# Mutating a nanobody against a response regulator receiver

The target is a response regulator receiver from Saccharophagus degradans, possibly one domain of a larger protein. All structures and outcomes here are model predictions, and experiments could show something different.

Target sequence: MSVDKRFVVLIVDDDADDVFLARAAAQQAGIPVELISVENGDELYGFLNQKGRYAGVRRPDLILLDLNMPVIDGRQVLQELKQPDGEFRSIPIVVHTTSGSPDDVKFCYEAGANSYLVKSADFNQLKSAMDNLLKYWFVTVYHP

Starting nanobody: EVQLVESGGGLVQAGGSLRLSCVASGIDYDLYSMAWYRQPPGNERDWVATIQGGSTAYADSVKGRFTVSRDNAKNTLYLQMNSLEPEDTATYYCWDYAREIWGQGTLVTVSS

Predicted complex (target, then binder):
Amino acid sequence: MSVDKRFVVLIVDDDADDVFLARAAAQQAGIPVELISVENGDELYGFLNQKGRYAGVRRPDLILLDLNMPVIDGRQVLQELKQPDGEFRSIPIVVHTTSGSPDDVKFCYEAGANSYLVKSADFNQLKSAMDNLLKYWFVTVYHP
Amino acid sequence: EVQLVESGGGLVQAGGSLRLSCVASGIDYDLYSMAWYRQPPGNERDWVATIQGGSTAYADSVKGRFTVSRDNAKNTLYLQMNSLEPEDTATYYCWDYAREIWGQGTLVTVSS
Repeated sequence: MSVDKRFVVLIVDDDADDVFLARAAAQQAGIPVELISVENGDELYGFLNQKGRYAGVRRPDLILLDLNMPVIDGRQVLQELKQPDGEFRSIPIVVHTTSGSPDDVKFCYEAGANSYLVKSADFNQLKSAMDNLLKYWFVTVYHP
Repeated sequence: EVQLVESGGGLVQAGGSLRLSCVASGIDYDLYSMAWYRQPPGNERDWVATIQGGSTAYADSVKGRFTVSRDNAKNTLYLQMNSLEPEDTATYYCWDYAREIWGQGTLVTVSS
């Protein structure tokens, strides 16, 4: 049994300002977590497969996934990670994106997203959402 | 501003030992997911060791000889290097996975 109880959250998002705000919000949350970010598909799969600079870093306990990235569409990432019999399908994925489109919400849940969160422009709302998300996944429910 | 500063490098004979330090400065720092890398002269930066919480991992070339550890009270990451070989000659860097920052590096030269 590991004495290390800190959960690892992987943020998949190419917007450095959004990553900075998410870190700031998570640091003020009541649940200590380790946030690591990647900004493209090469980094994401390098992290998940423990390749290169990600050697020795264990898989994340939760992925916070943006849909709108220039190089690779987060919708495609979601489908790939949640493929039947896929190696990574058991990792909870929370979509965190600017899109409030009902089509995007429906698509993501059908593709296997565990929840869908629309990004807030208000930092206090972001902080509250992050605190709720972390408490839900790491305190309230059994984590897979 | 957040900075990582390595120290402890120097000239050592083959078979010798060195202990490198990487001190986080400028803020209240948590060194939960950290790594050591090294860049031999004229070569690319290679992964050496990772510490994440209580877990460690090592490159095959250093297993059994190097030990990564952390002292959270001092915000300091360590690399104990034993049985040094000339091939260990490199500039050693610490890396913070969460903040995505590098230290400035410390030079280790192992003479034959």

Numbering runs sequentially along each chain and follows no antibody scheme. In the binder's CDR1, D30 forms a salt bridge with target R6, while Y32 and S33 meet target E34. CDR2 and framework residues Y37 and W47 lie along the target's R53–R58 loop. CDR3 reaches that loop too, along with target I36, S37 and R23. Each trial mutates the best design so far, called the parent.

## Trial 1: S33→L/T50→S/E100→P

In the parent, S33 hydrogen-bonds to target E34, T50 to the backbone of target A55, and E100 to target S37. The variant ranks far worse, and the model cannot place it reliably. Leucine and proline side chains cannot hydrogen-bond, which may contribute.

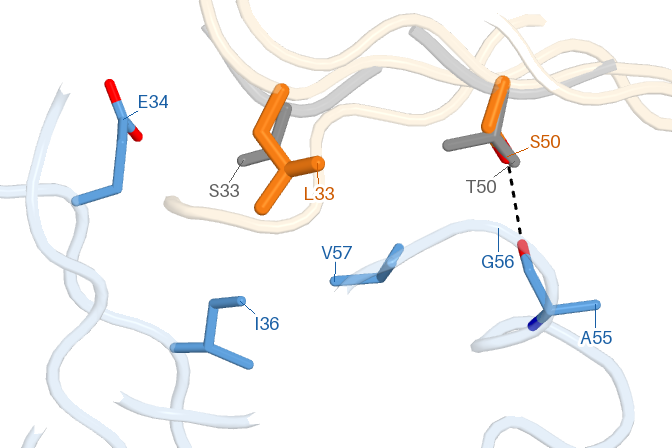
S33→L and T50→S near target E34, A55 and G56, with old side chains gray, new ones orange and target residues blue. Only one of the repeated predictions is pictured each time, with dashes for its possible hydrogen bonds; a bond that most other predictions lack is treated as absent in the text.

## Trial 2: D28→T/S33→I/G54→K

Binder D28 has no lasting contact, S33 bonds to target E34, and G54 grazes target D4. The ranking is essentially unchanged, so the parent stays. I33 rests against target V8 and V57, and salt bridges join K54 to target D4 and E100 to target R23. These additions may only offset the lost serine bond.

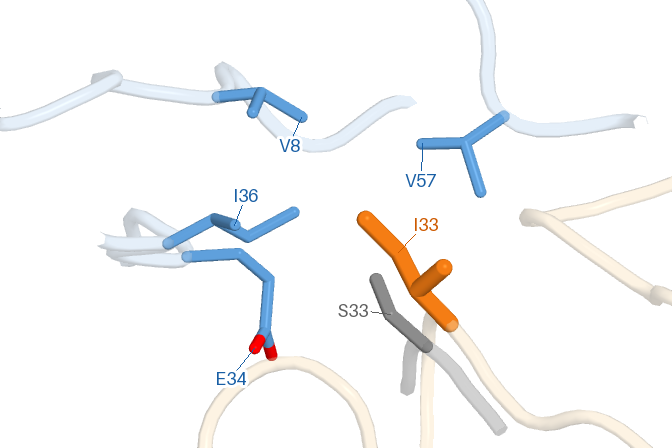
S33→I among target V8, E34, I36 and V57.

## Trial 3: Y32→F/S33→D/E100→D

Binder Y32 lies against target D4, R6 and E34 and bonds to the R6 backbone, while S33 and E100 bond to target E34 and S37. A large predicted loss follows, with no dependable binding geometry. Phenylalanine lacks tyrosine's hydroxyl, and D33 could repel target E34.

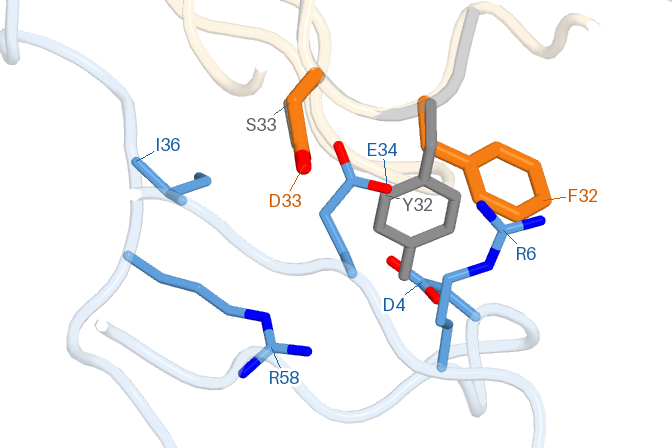
Y32→F and S33→D overlaid on the parent's pose, near target R6 and E34.

## Trial 4: T50→N/A98→L

Binder T50 contacts target A55 and G56, and the A98 backbone bonds to target R23. This pair ranks far worse. Its placement is uncertain, so crowding by the larger side chains is only a guess.

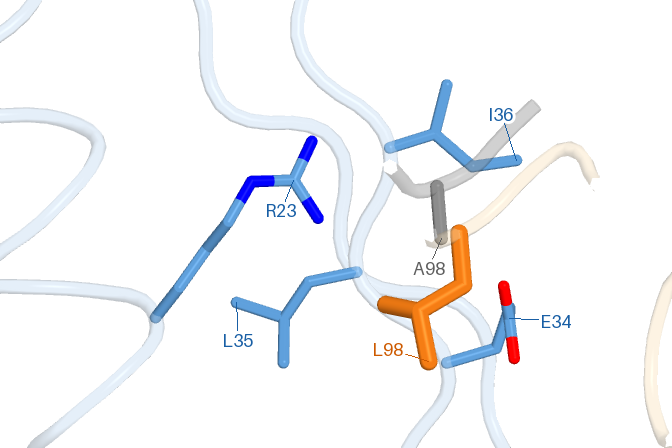
A98→L beside target R23, E34, L35 and I36.

## Trial 5: Y32→R/Q52→R

The parent's Y32 and Q52 hydrogen-bond to the target backbone at R6 and R58, respectively. The result is a large predicted loss, without a settled pose. Placing arginines near target arginines plausibly causes repulsion.

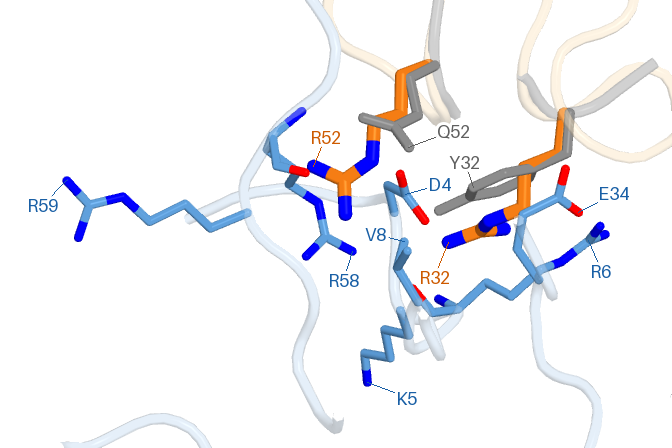
Y32→R and Q52→R overlaid on the parent's pose, near target R6 and R58.

## Trial 6: S33→R/G54→H/Y97→L

Binder S33 meets target E34, and G54 brushes target D4. Y97 sits against target I36, R53, Y54 and V57 and bonds to the loop's backbone. The combination ranks far worse. No trustworthy pose emerges to show which mutation is responsible.

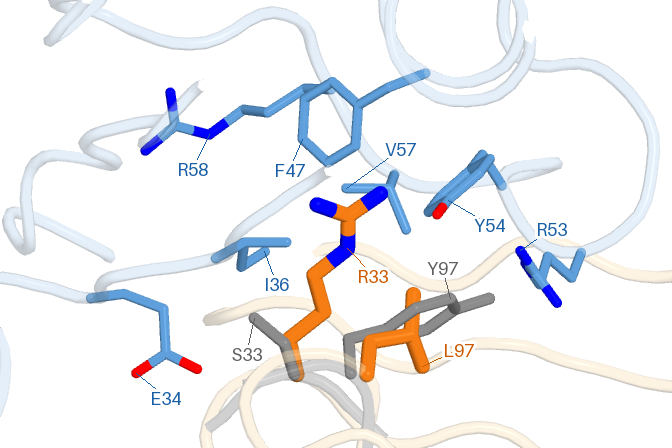
S33→R and Y97→L overlaid on the parent's pose, near target E34, I36 and Y54.

## Trial 7: D30→W/Y32→N

Both original residues hold target R6, D30 by its charge and Y32 through packing and a backbone bond. The predicted loss is large, and the binder's position is unresolved. Giving up the salt bridge and the tyrosine ring together probably loosens CDR1's hold.

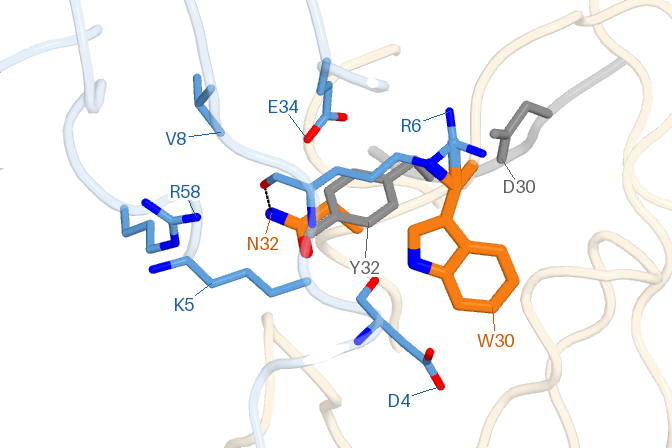
D30→W and Y32→N near target D4, R6 and E34.

## Trial 8: Y97→W

Only binder Y97 changes, where it spans target I36 and the R53–V57 stretch. Tryptophan ranks worse. The complex is too uncertain to read contacts from, but the larger ring may fit this space poorly.

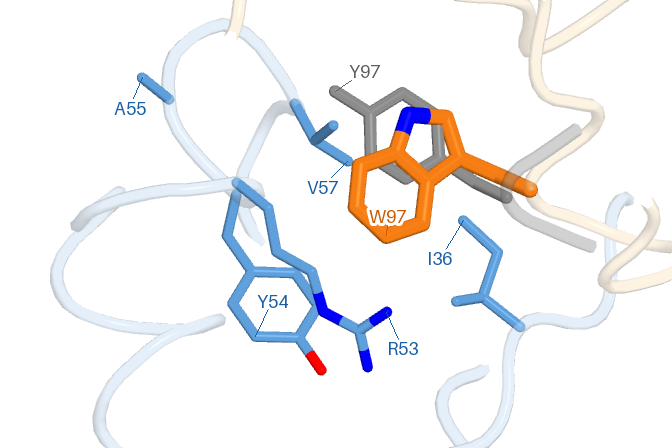
Y97→W near target I36, R53, Y54 and V57.

## Trial 9: S33→I/Y97→M

Binder S33 bonds to target E34, and Y97 to the target backbone at R53 and A55. This variant ranks far better and becomes the parent.

I33 lies against target E34 and V57, and M97 against target I36 and Y54. Elsewhere, binder Y37, S55 and W95 gain contacts with target G52, R53 and R58, respectively. Nonpolar side chains may suit this largely hydrophobic patch, with the slimmer methionine letting neighbours settle closer. S33→I brought no net gain alongside other mutations in trial 2, but neither change is tested alone.

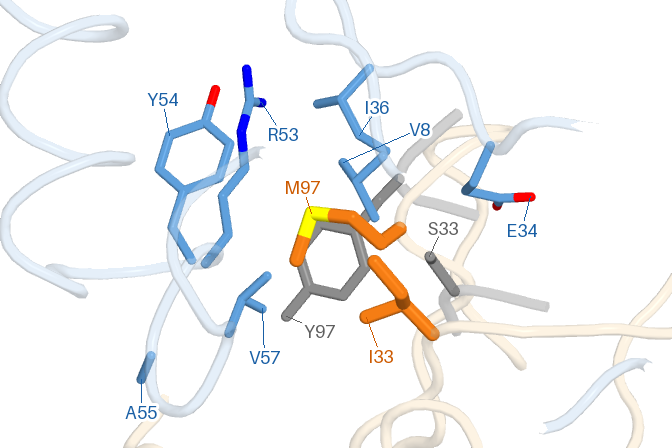
S33→I and Y97→M among target E34, I36, Y54 and V57.

## Trial 10: I33→S/A57→N/A98→S

In the new parent, I33 touches target E34 and V57, A57 touches target G56, and A98 touches target E34. The mutations bring a large predicted loss. Both serines bond to target E34 and N57 stays against target G56, but the contacts just gained by binder Y37, S55 and W95 disappear. Added hydrogen bonds apparently cannot replace the earlier fit.

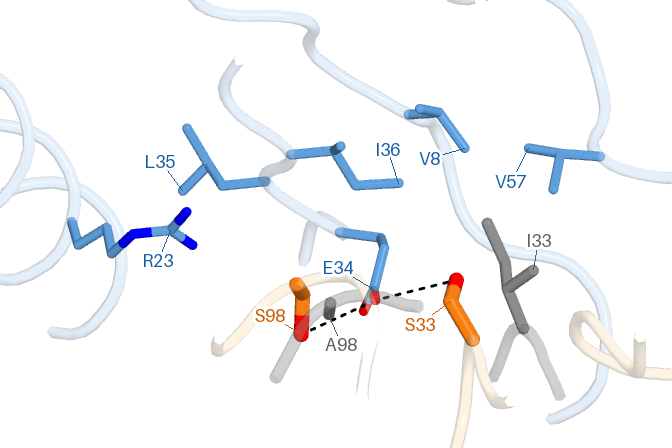
I33→S and A98→S near target R23, E34 and V57.

## Trial 11: G53→S/M97→V/E100→K

Binder M97 rests on target I36 and Y54, whereas G53 only skims target D4, and E100 target S37 and R53. The outcome is a predicted gain, and all three mutations carry forward.

K100 forms a salt bridge with target E43 and bonds to the backbone of target S37. V97 meets target Y54 and V57, while S53 lightly brushes the target's N-terminal loop. The new charge pair is a plausible cause, though its effect is not isolated.

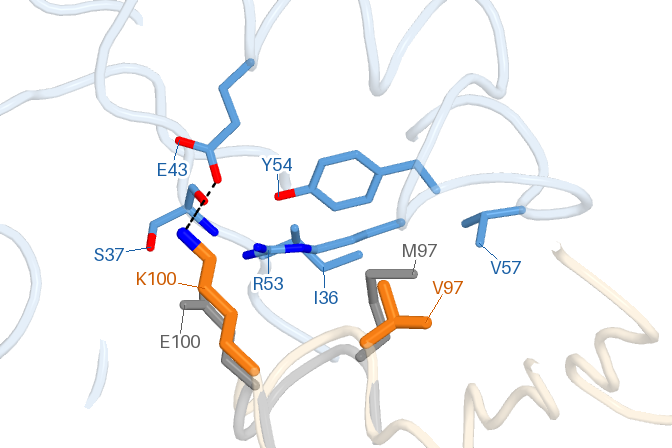
M97→V and E100→K with target S37, E43, Y54 and V57.

## Trial 12: D30→E/T50→D

Binder D30 pairs with target R6, and T50 bonds to the backbone of target A55. The variant ranks far worse and finds no clear placement. E30 keeps its charge, so suspicion falls more on D50, which replaces a hydrogen-bond donor with a negative charge beside the target backbone.

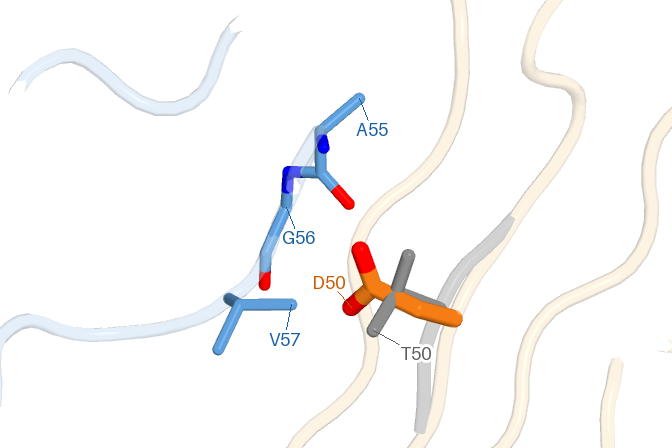
T50→D overlaid on the parent's pose, beside target A55, G56 and V57.

## Trial 13: Q52→E

Binder Q52 lies along target R58 and bonds to its backbone. Glutamate ranks better, giving a new parent. E52 keeps the packing and trades the backbone bond for a salt bridge with R58. Because the two side chains are so similar in shape, complementary charge is the likely reason.

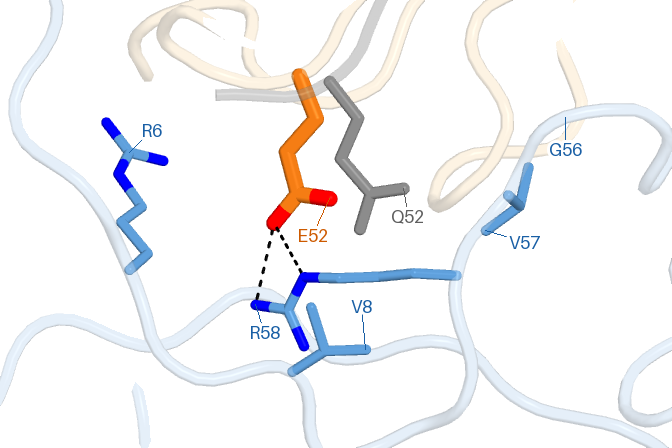
Q52→E near target R6, V57 and R58.

## Trial 14: Y32→K/G54→M

Binder Y32 now contacts target V3, K5, R6 and E34, while G54 has no regular partner. A large predicted loss results. K32 still touches target E34 but loses the backbone bond to target R6 and puts a positive charge near that arginine. M54's new contact with target K5 seems insufficient to compensate.

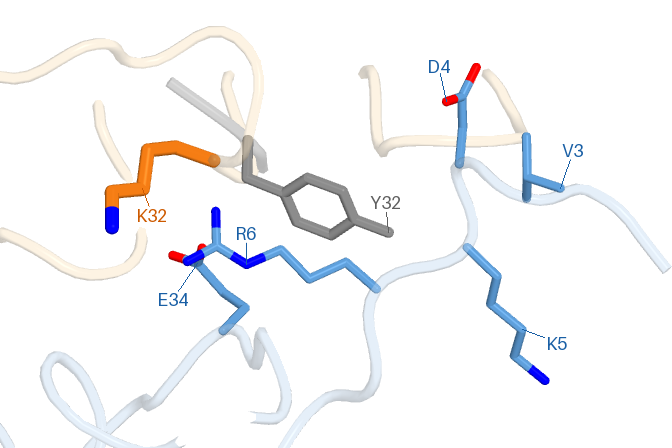
Y32→K among target V3, K5, R6 and E34.

## Trial 15: V97→Y/K100→E

These mutations restore two starting residues where V97 meets target Y54 and V57 and K100 pairs with target E43. The design ranks far worse. E100 pairs with target R23 instead, and Y97 bonds to the backbone of target R53, but binder Y37 loses its bonds to target G52 and R53. The bulky ring may keep the framework from that loop, and losing the E43 bridge may also matter.

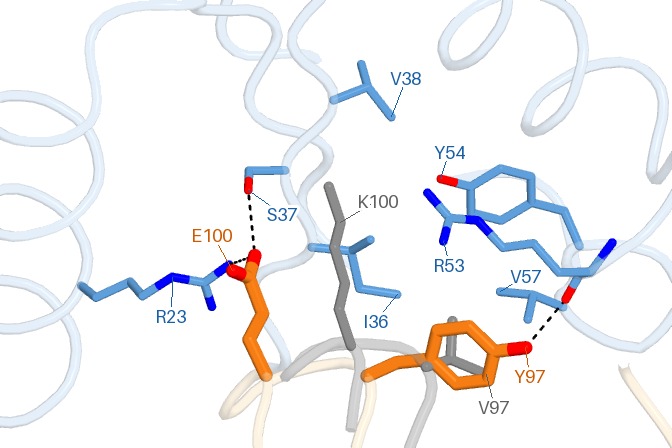
V97→Y and K100→E near target R23, S37, R53 and V57.

## The final design

The best design comes from trial 13 and ranks far better than the start, with a confidently modelled interface. It carries S33→I/Q52→E/G53→S/Y97→V/E100→K.

Final sequence: EVQLVESGGGLVQAGGSLRLSCVASGIDYDLYIMAWYRQPPGNERDWVATIESGSTAYADSVKGRFTVSRDNAKNTLYLQMNSLEPEDTATYYCWDVARKIWGQGTLVTVSS

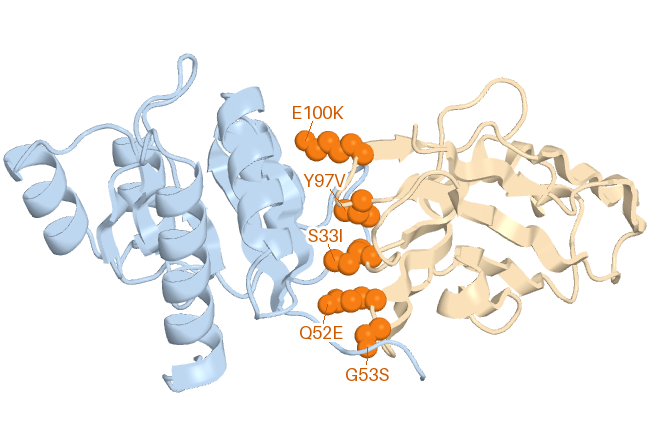
The final complex, with the target pale blue, the binder pale orange and mutated side chains as orange spheres.

## What this target wants from a binder

The predictions favor a compact nonpolar centre: isoleucine at binder position 33 and valine or methionine at 97, facing the target's I36, Y54 and V57 patch. Tryptophan at 97 ranks worse than tyrosine, and tyrosine itself appears less suitable than those two smaller residues. Nearby, binder Y37, W47, T50 and W95 hydrogen-bond to the backbone of the target's G52–A55 stretch.

Around this centre, the predictions favor complementary charges: binder D30 against target R6, E52 against target R58, and K100 against target E43. Of these, only E52 is supported by a single mutation.

They also favor keeping binder Y32, T50 and A98, since every variant that changes one ranks far worse, although always alongside other mutations. The likely hazards are positive charge near target R6 or R58, negative charge at binder position 33 or 50, and extra hydrogen bonds that come at the expense of the fit along the target loop.